# Antibody Fv design against a putative luciferase-like monooxygenase

Target, a putative luciferase-like monooxygenase from Streptomyces olivochromogenes: MGPQALRAAGELADGILPYLAGPRALSEHIVPALTAAAEAAGRPAPRIVALVSGVVTDEVDAVRAKVTEQLAFYEQIPSYARVIELSGGRRASDVAVIGDEKTVAAEVRRYRDAGATEVVFSGTEIAGEADRRRTWTLLGELAG

Starting Fv, numbered sequentially along each chain: VH: EVQLVESGGGLIQPGGSLRLSCVVSGFSINSGLVSWIRQAPGKGLEWVSVILNEYLSLYADSVKGRFTISRDSSQNTLYLQMNSLRAEDTAVYYCARSYGGFDAWGQGTLVTVSS VL: DIQMTQSPSPLSASVGDRVTITCQASQDIGKYLNWYQQKPGKAPKLLIHDASTLQAGVPSRFSGSGSGTDFTFTISSLQPEDIATYYCQQYDTIFITFGGGTKVEIK

Predicted structure:
């Protein structure tokens, strides 16, 4: 039986793109499974691009409600439901990264510590243009 | 009422390009998963592609590198750009909603790749 | 990818016969398997989801069972309108795969 956490990940030429997989799912399930598979195949560990639903915003509750609606259909897909559960969430929006700059920066750091090579945010426009720009500015600073 | 309507099929020579459209109504293209599924004449169903979000699109190995899925939220429309077409791409192309069971299908659009 | 193997194909039977189609997955997919009916010139129709749950309006002569790697689709008493091709489809992974199909014909 293959690791169920990998059944929800996209493929890249040199790695994978897990979506809705929080730091716990990465460190405890995804990274160990990829490391074991790479060793068995005699290949180097793949690049891991953590794709994250998230945004920098002061309107945390309102934005989380919108994210809950937008991501609800992923909860009906068994591979995503499994990876949400492995992340410690009940809803897809529980794995989303929503908060002020300090909160988001801390969570990006947790993703990297869990083994993500890169962290990419999707859906950053959900709270409007100003918060999208706040998000891009922060992510640019964290990369630099 | 959920509806999906494909268009853009036709006759094309090998190596050519064609773009298919799937206009959906009754739900937002951004909040439901719509796949492209094809069926060659007399053959079985083959899942082709889905777009999950702006960074994540999935393709069957048979079309990777040649086909590109995209969507336009303002028109509630899904697209399939098909390049470097081969005779093996001849099929009826359907768009269908819901990963957990395709319970809504379009009527299909025929793509014929022939010299 | 998860390969789905259907058998038999084709299948000939008489009206009133019990018809059984099997679908085998190359890996454990739990109960995340669906069955479709397709008549000539038409889009497929979802009959059964999650191995055994009938879609609304589907006649009770249709049934499904199984989990893991081995799944069965049954028509308890074949009717003339059941002449079609039947497909299984897994959705346990984000890469959807269909079985090769089973064409059911009247003998």
């Amino acid at each position: 039986m293959g690791p169920q956490a990998l059944r929800a990940a996209g493929e890249l030429a040199d790695g994978i793109l897990p979506y809705l997989a929080g730091p716990r799912a990465l460190s405890e399930h995804i990274v160990p499974a990829l490391t074991a598979a790479a060793e068995a195949a005699g290949r180097p560990a793949p690049r891991i691009v953590a794709l994250v639903s998230g945004v920098v915003t002061d309107e945390v509750d309102a934005v989380r409600a919108k994210v809950t609606e937008q991501l609800a259909f992923y909860e009906q897909i068994p591979s995503y439901a499994r990876v949400i559960e492995l992340s410690g969430g009940r809803r897809a929006s529980d794995v989303a990264v929503i908060g002020d700059e300090k909160t988001v920066a801390a969570e990006v750091r947790r993703y990297r510590d869990a083994g993500a090579t890169e962290v990419v945010f999707s859906g950053t426009e959900i709270a409007g243009e100003a918060d999208r720009r706040r998000t891009w500015t922060l992510l640019g600073e964290l990369a630099g | 009422e959920v509806q999906l309507v494909e268009s853009g099929g036709g006759l094309i020579q090998p190596g050519g390009s064609l773009r298919l459209s799937c206009v959906v109504s009754g739900f937002s293209i951004n909040s439901g998963l719509v796949s492209w599924i094809r069926q060659a004449p007399g053959k079985g169903l083959e899942w082709v592609s889905v777009i999950l979000n702006e960074y994540l699109s999935l393709y069957a190995d048979s079309v990777k590198g040649r086909f590109t899925i995209s969507r336009d939220s303002s028109q509630n429309t899904l697209y399939l750009q098909m390049n470097s077409l081969r005779a093996e791409d001849t099929a009826v192309y359907y768009c269908a909603r819901s990963y957990g069971g395709f319970d809504a299908w379009g009527q299909g659009t025929l793509v014929t790749v022939s010299s | 990818d998860i390969q789905m193997t259907q058998s038999p194909s084709p299948l000939s039977a008489s009206v009133g016969d019990r018809v059984t189609i099997t679908c085998q997955a190359s890996q454990d997919i739990g109960k995340y398997l669906n069955w479709y009916q397709q008549k000539p010139g038409k889009a497929p129709k979802l009959l059964i989801h999650d191995a055994s749950t009938l879609q609304a309006g589907v006649p009770s002569r249709f049934s499904g069972s199984g989990s893991g790697t081995d799944f069965t689709f049954t028509i308890s008493s074949l009717q003339p309108e059941d002449i079609a091709t039947y497909y299984c489809q897994q959705y346990d992974t984000i890469f959807i795969t269909f079985g090769g199909g089973t064409k059911v014909e009247i003998k």

All structures and effects on binding came from computational prediction, and none was measured.

## Heavy CDR-H1 and CDR-H2

The heavy L33A mutant, modelled with the target, seemed a stronger binder than the starting design. Leucine had rested against target F73 and I77, whereas alanine touched only F73. Losing a contact does not explain a gain, though a smaller side chain may have eased crowding. This mutant became the parent sequence.

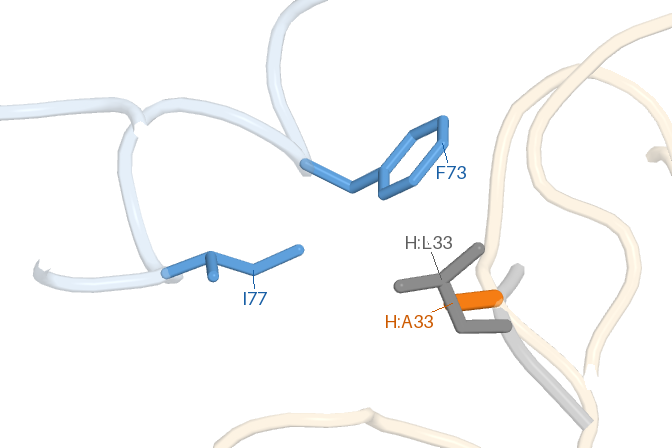
Heavy L33A beside target F73 and I77, with the old side chain gray, the new one orange and target residues blue. The close-ups each come from a single predicted structure, whose polar contacts are dashed; only those that persist from model to model count as bonds in the text.

With heavy L56Y, the Fv was predicted to bind more loosely than the parent sequence. Leucine had lain against target Y19. Tyrosine instead reached target A9, G10 and Y80, hydrogen bonding to the A9 backbone, while light I94 lost target A8. The new contacts apparently did not repay the loss of leucine's fit, and leucine stayed.

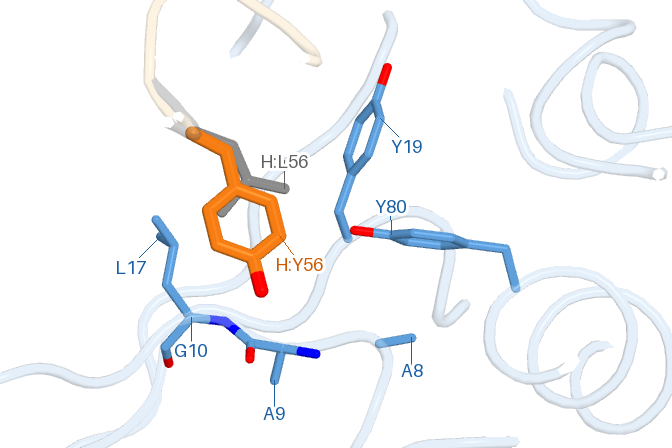
Heavy L56Y among target A9, G10, Y19 and Y80.

The next mutant combined heavy S31T and A33S, and its computed engagement with the target remained about steady. Threonine settled against target Q70, which serine had only grazed, and heavy S33 kept the contact with target F73. Position 33 seemed to tolerate either small side chain, but neither substitution was kept.

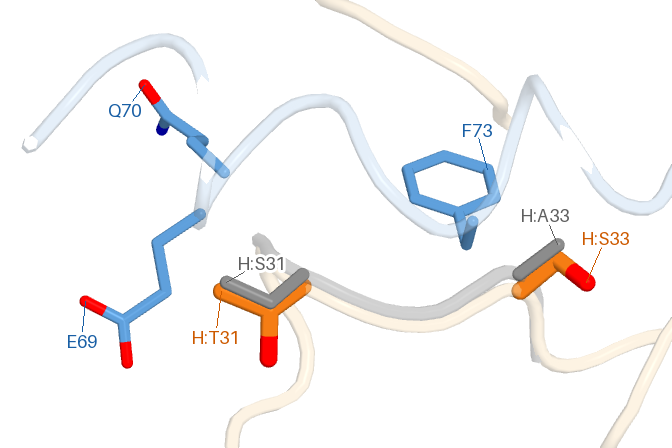
Heavy S31T and A33S near target E69, Q70 and F73.

## CDR-H2 and the light-chain loops

In predicted binding, heavy S31T and Y55P with light I94V were a large step backward from the parent sequence. Heavy Y55 had covered target strand residues L51, V120 and S122, but proline reached only S122. Light V94 kept target Y80 and lost A8, while heavy T31 merely brushed target F73. The Fv shifted, breaking hydrogen bonds from heavy L52 to target Y74 and from heavy E54 to target G123. Losing the aromatic ring was a plausible cause, though not an isolated one. The mutant was dropped.

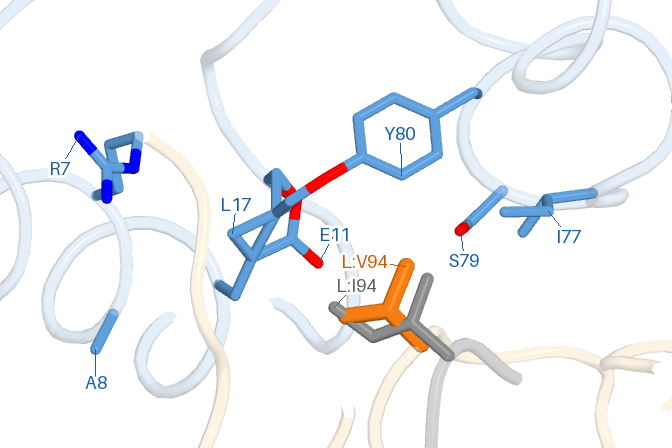
Light I94V near target A8, I77 and Y80.

For heavy E54Y with light T93R and I94M, predicted affinity declined steeply from the parent sequence, which was retained. Heavy E54 had touched target S122 and hydrogen bonded to the G123 backbone, light T93 had met target R7, and light I94 had met target A8 and Y80. The mutant could not be placed reliably, so its contacts offered no explanation. Repulsion between the new arginine and target R7 was only one possibility.

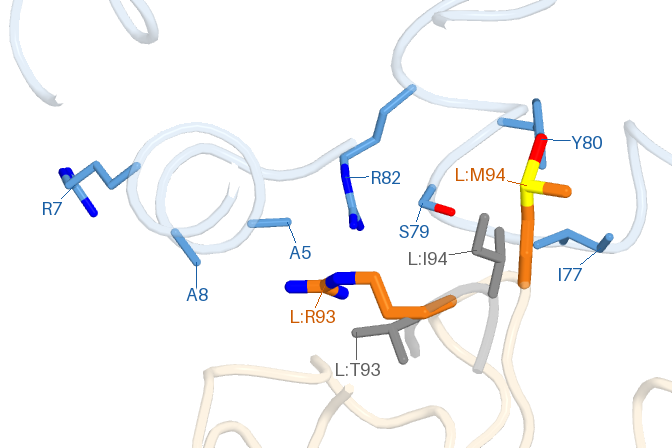
Light I94M and T93R with target R7, A8 and Y80.

When heavy L56H, light Y32T and light D92Y were introduced, the modelled complex was much weaker. Histidine traded packing against target Y19 for hydrogen bonds to Y74 and Y80. Light T32 still touched target P78, and light Y92 joined it there, giving up aspartate's salt bridge to target R7. The Fv moved, and heavy L52 lost its hydrogen bond to target Y74. As with heavy L56Y, new hydrogen bonds were no guarantee of improvement. All three substitutions were discarded.

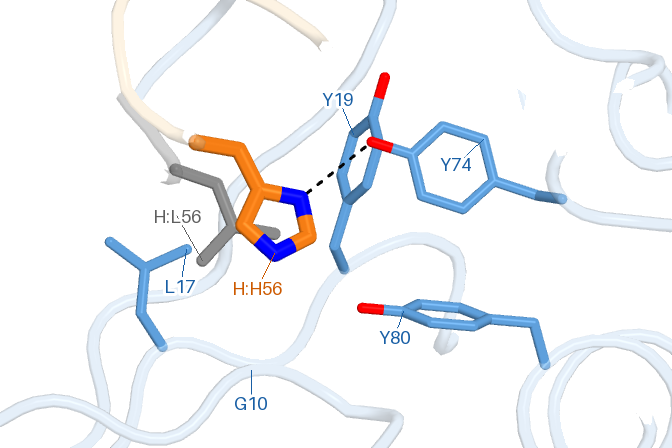
Heavy L56H among target Y19, Y74 and Y80.

A mutant carrying heavy N53G, heavy Y55R and light Y32F seemed a far weaker binder when modelled, and was set aside. Previously, heavy N53 had made only glancing contacts, heavy Y55 had covered target L51, V120 and S122, and light Y32 had met target P78. No trustworthy arrangement emerged for the mutant. Arginine may have suited the largely nonpolar strand patch poorly, or glycine may have loosened the loop.

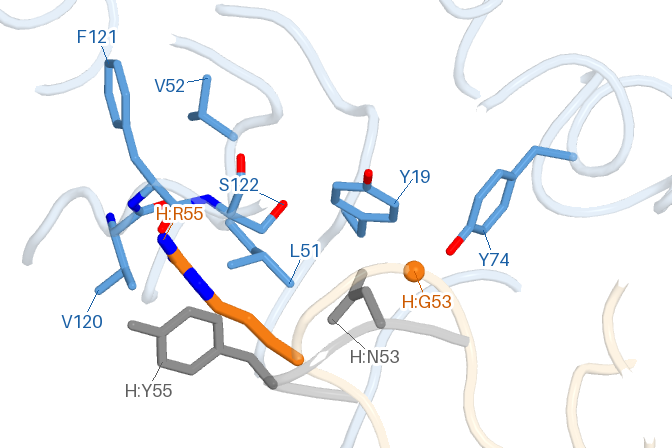
Heavy Y55R and N53G, laid onto the earlier design's pose, near target L51, Y74, V120 and S122.

## CDR-H1 at the target helix

Once heavy S31Y and G32N were in place, the Fv was expected to bind more tightly. Serine had only skimmed target E69, Q70 and F73, whereas the longer tyrosine both packed against Q70 and hydrogen bonded to it. Heavy position 32 stayed at the fringe of target F73, and heavy K64 regained a salt bridge to target E11 seen in the starting design. The contacts pointed to tyrosine, but neither substitution was tested alone. Both entered the parent sequence.

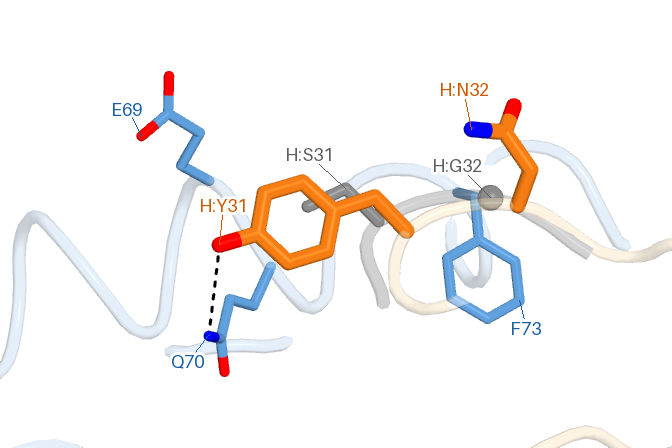
Heavy S31Y and G32N beside target E69, Q70 and F73.

## CDR-H2, CDR-H3 and CDR-L3

With heavy Y55F, heavy Y99Q and light Y91G, predicted engagement stayed roughly level. Phenylalanine preserved the packing against target L51, V120 and S122, suggesting that the ring mattered more than its hydroxyl. Heavy Q99 let go of target I77 and light G91 scarcely reached target P78. New hydrogen bonds from light Q27 and D28 to target R7 may have compensated. The parent sequence was unchanged.

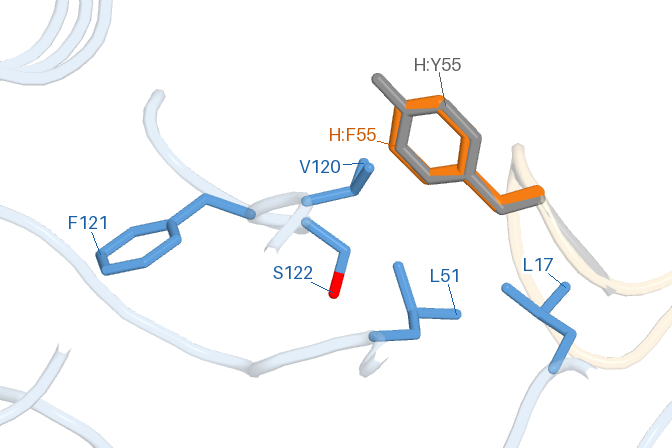
Heavy Y55F against target L51, V120 and S122.

In computed binding, heavy L58Y and Y99S with light I94L were an improvement over the parent sequence. Heavy L58 had lacked a stable contact, but tyrosine reached far enough to hydrogen bond with target Y80. Light L94 lay against target I77 and Y80 instead of A8 and Y80. Heavy S99 gave up target I77, which heavy L52 picked up, and heavy E54 lost its hold on target S122 and G123 along with its proximity to the like-charged E125. A closer fit around target I77 and Y80 may have driven the gain. All three substitutions were carried forward.

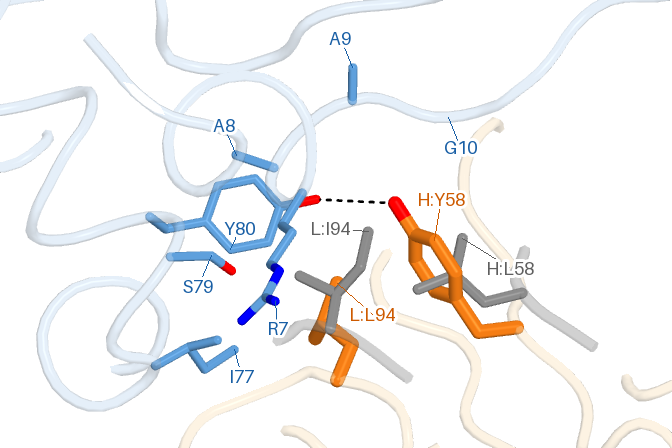
Light I94L and heavy L58Y near target A8, I77 and Y80.

## The light-chain edge

Predicted affinity for light Y32N with D92E showed no real departure from the new parent sequence. Asparagine barely reached target P78, where tyrosine had packed, and glutamate exchanged the salt bridge to target R7 for a hydrogen bond to Q4. Neither original contact therefore seemed indispensable. The pair was not adopted.

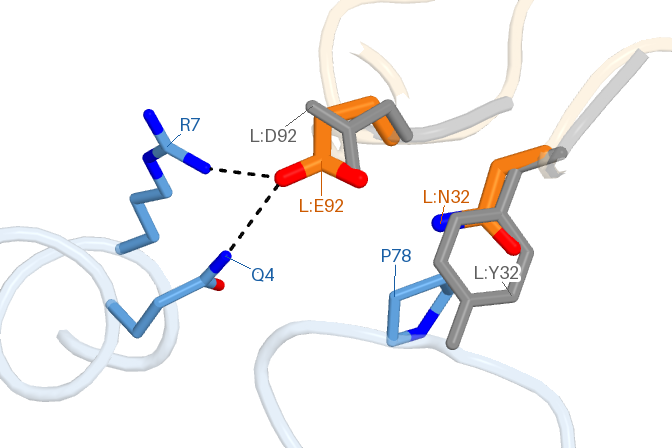
Light D92E and Y32N with target Q4, R7 and P78.

## Across the heavy-chain loops

Introducing heavy Y31T, L52Y and Y58R made the modelled complex weaker. Heavy Y52 reproduced leucine's contacts with target Y74, I77 and Y80. However, threonine lost the hydrogen bond to target Q70, and arginine lost the one to target Y80. Those losses, and light L94 leaving target I77, may have outweighed new backbone hydrogen bonds between light D92 and target S79 and R82. The parent sequence stood.

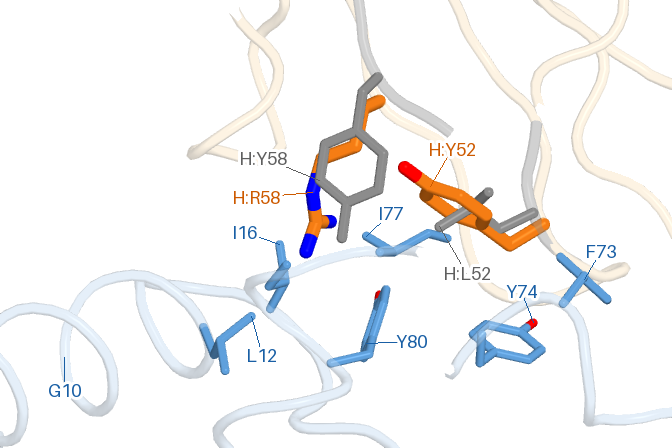
Heavy L52Y and Y58R among target L12, Y74, I77 and Y80.

The mutant with heavy S99Y and light T93S seemed no different as a binder in the model. The restored tyrosine again met target I77, while light S93 lost threonine's contact with target R7. Either the effects cancelled or both positions mattered little, and neither substitution was retained.

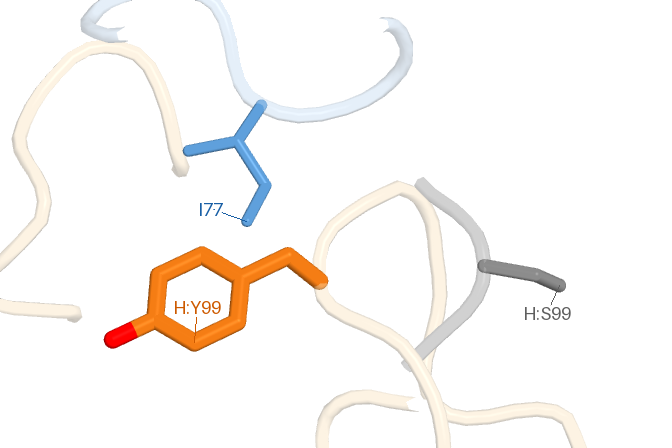
Heavy S99Y beside target I77, with the old binder laid onto the new pose.

With heavy Y31R and E54P, the Fv was predicted to bind much as before. Arginine packed against target Q70 without tyrosine's hydrogen bond, so that bond did not appear essential. Proline made no lasting contact, but heavy E54 by then only skirted target S122 and G123, leaving little to lose. The parent sequence was kept.

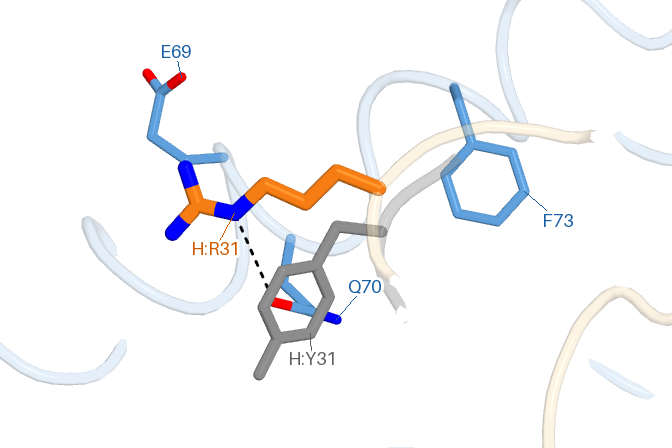
Heavy Y31R near target E69, Q70 and F73.

For heavy N53L with S99H, computed engagement faded. Leucine replaced asparagine's hydrogen bond to target Y74 with packing against Y19 and L51, and heavy Y55 lost target S122. Histidine only brushed target I77. Since heavy position 99 had tolerated several side chains, N53L was the likelier cause, though it was not tested alone. The mutant was rejected.

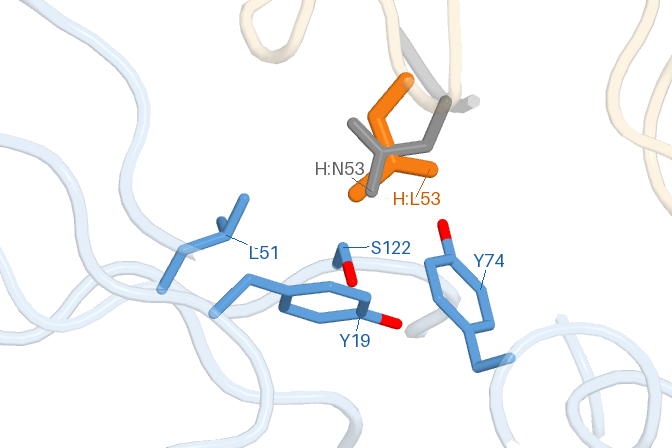
Heavy N53L among target Y19, L51, Y74 and S122.

## The whole interface

The best design carried heavy S31Y, G32N, L33A, L58Y and Y99S with light I94L. It was predicted to bind far better than the starting Fv, with a confidently modelled interface.

Its sequence: VH: EVQLVESGGGLIQPGGSLRLSCVVSGFSINYNAVSWIRQAPGKGLEWVSVILNEYLSYYADSVKGRFTISRDSSQNTLYLQMNSLRAEDTAVYYCARSSGGFDAWGQGTLVTVSS VL: DIQMTQSPSPLSASVGDRVTITCQASQDIGKYLNWYQQKPGKAPKLLIHDASTLQAGVPSRFSGSGSGTDFTFTISSLQPEDIATYYCQQYDTLFITFGGGTKVEIK

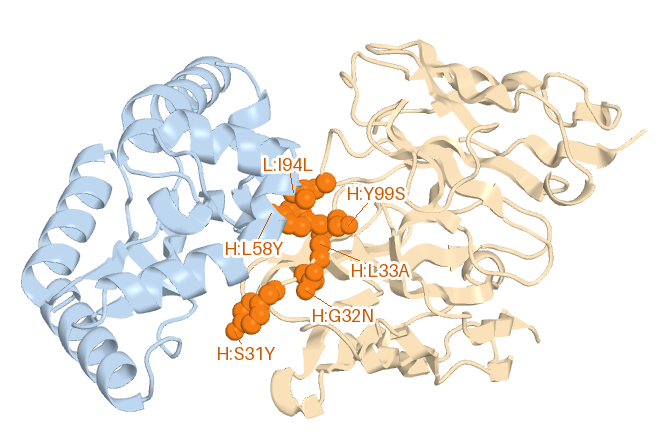
The final complex, with the target pale blue, the binder pale orange and side chains that differ from the start as orange spheres.

The predictions favored an interface centred on CDR-H2. On the target's strand side, this meant an aromatic ring at heavy 55 over target L51, V120 and S122, and leucine at heavy 56 against target Y19. Around target Y74, I77 and Y80, they favored nonpolar packing from heavy L52 and light L94, with hydrogen bonds from the heavy L52 backbone, heavy N53 and heavy Y58. CDR-H1 did best with a small residue at 33 facing target F73 and a long one at 31 reaching target Q70. Heavy 99 and the light-chain contacts with target R7 and P78 appeared more forgiving.

The predictions disfavored leucine at heavy 33 and tyrosine at heavy 56, the only preferences isolated by single substitutions. With less certainty, they also argued against proline or arginine at heavy 55, replacing heavy N53, arginine at heavy 58, and combinations that shifted the Fv and broke its hydrogen bond from heavy L52 to target Y74.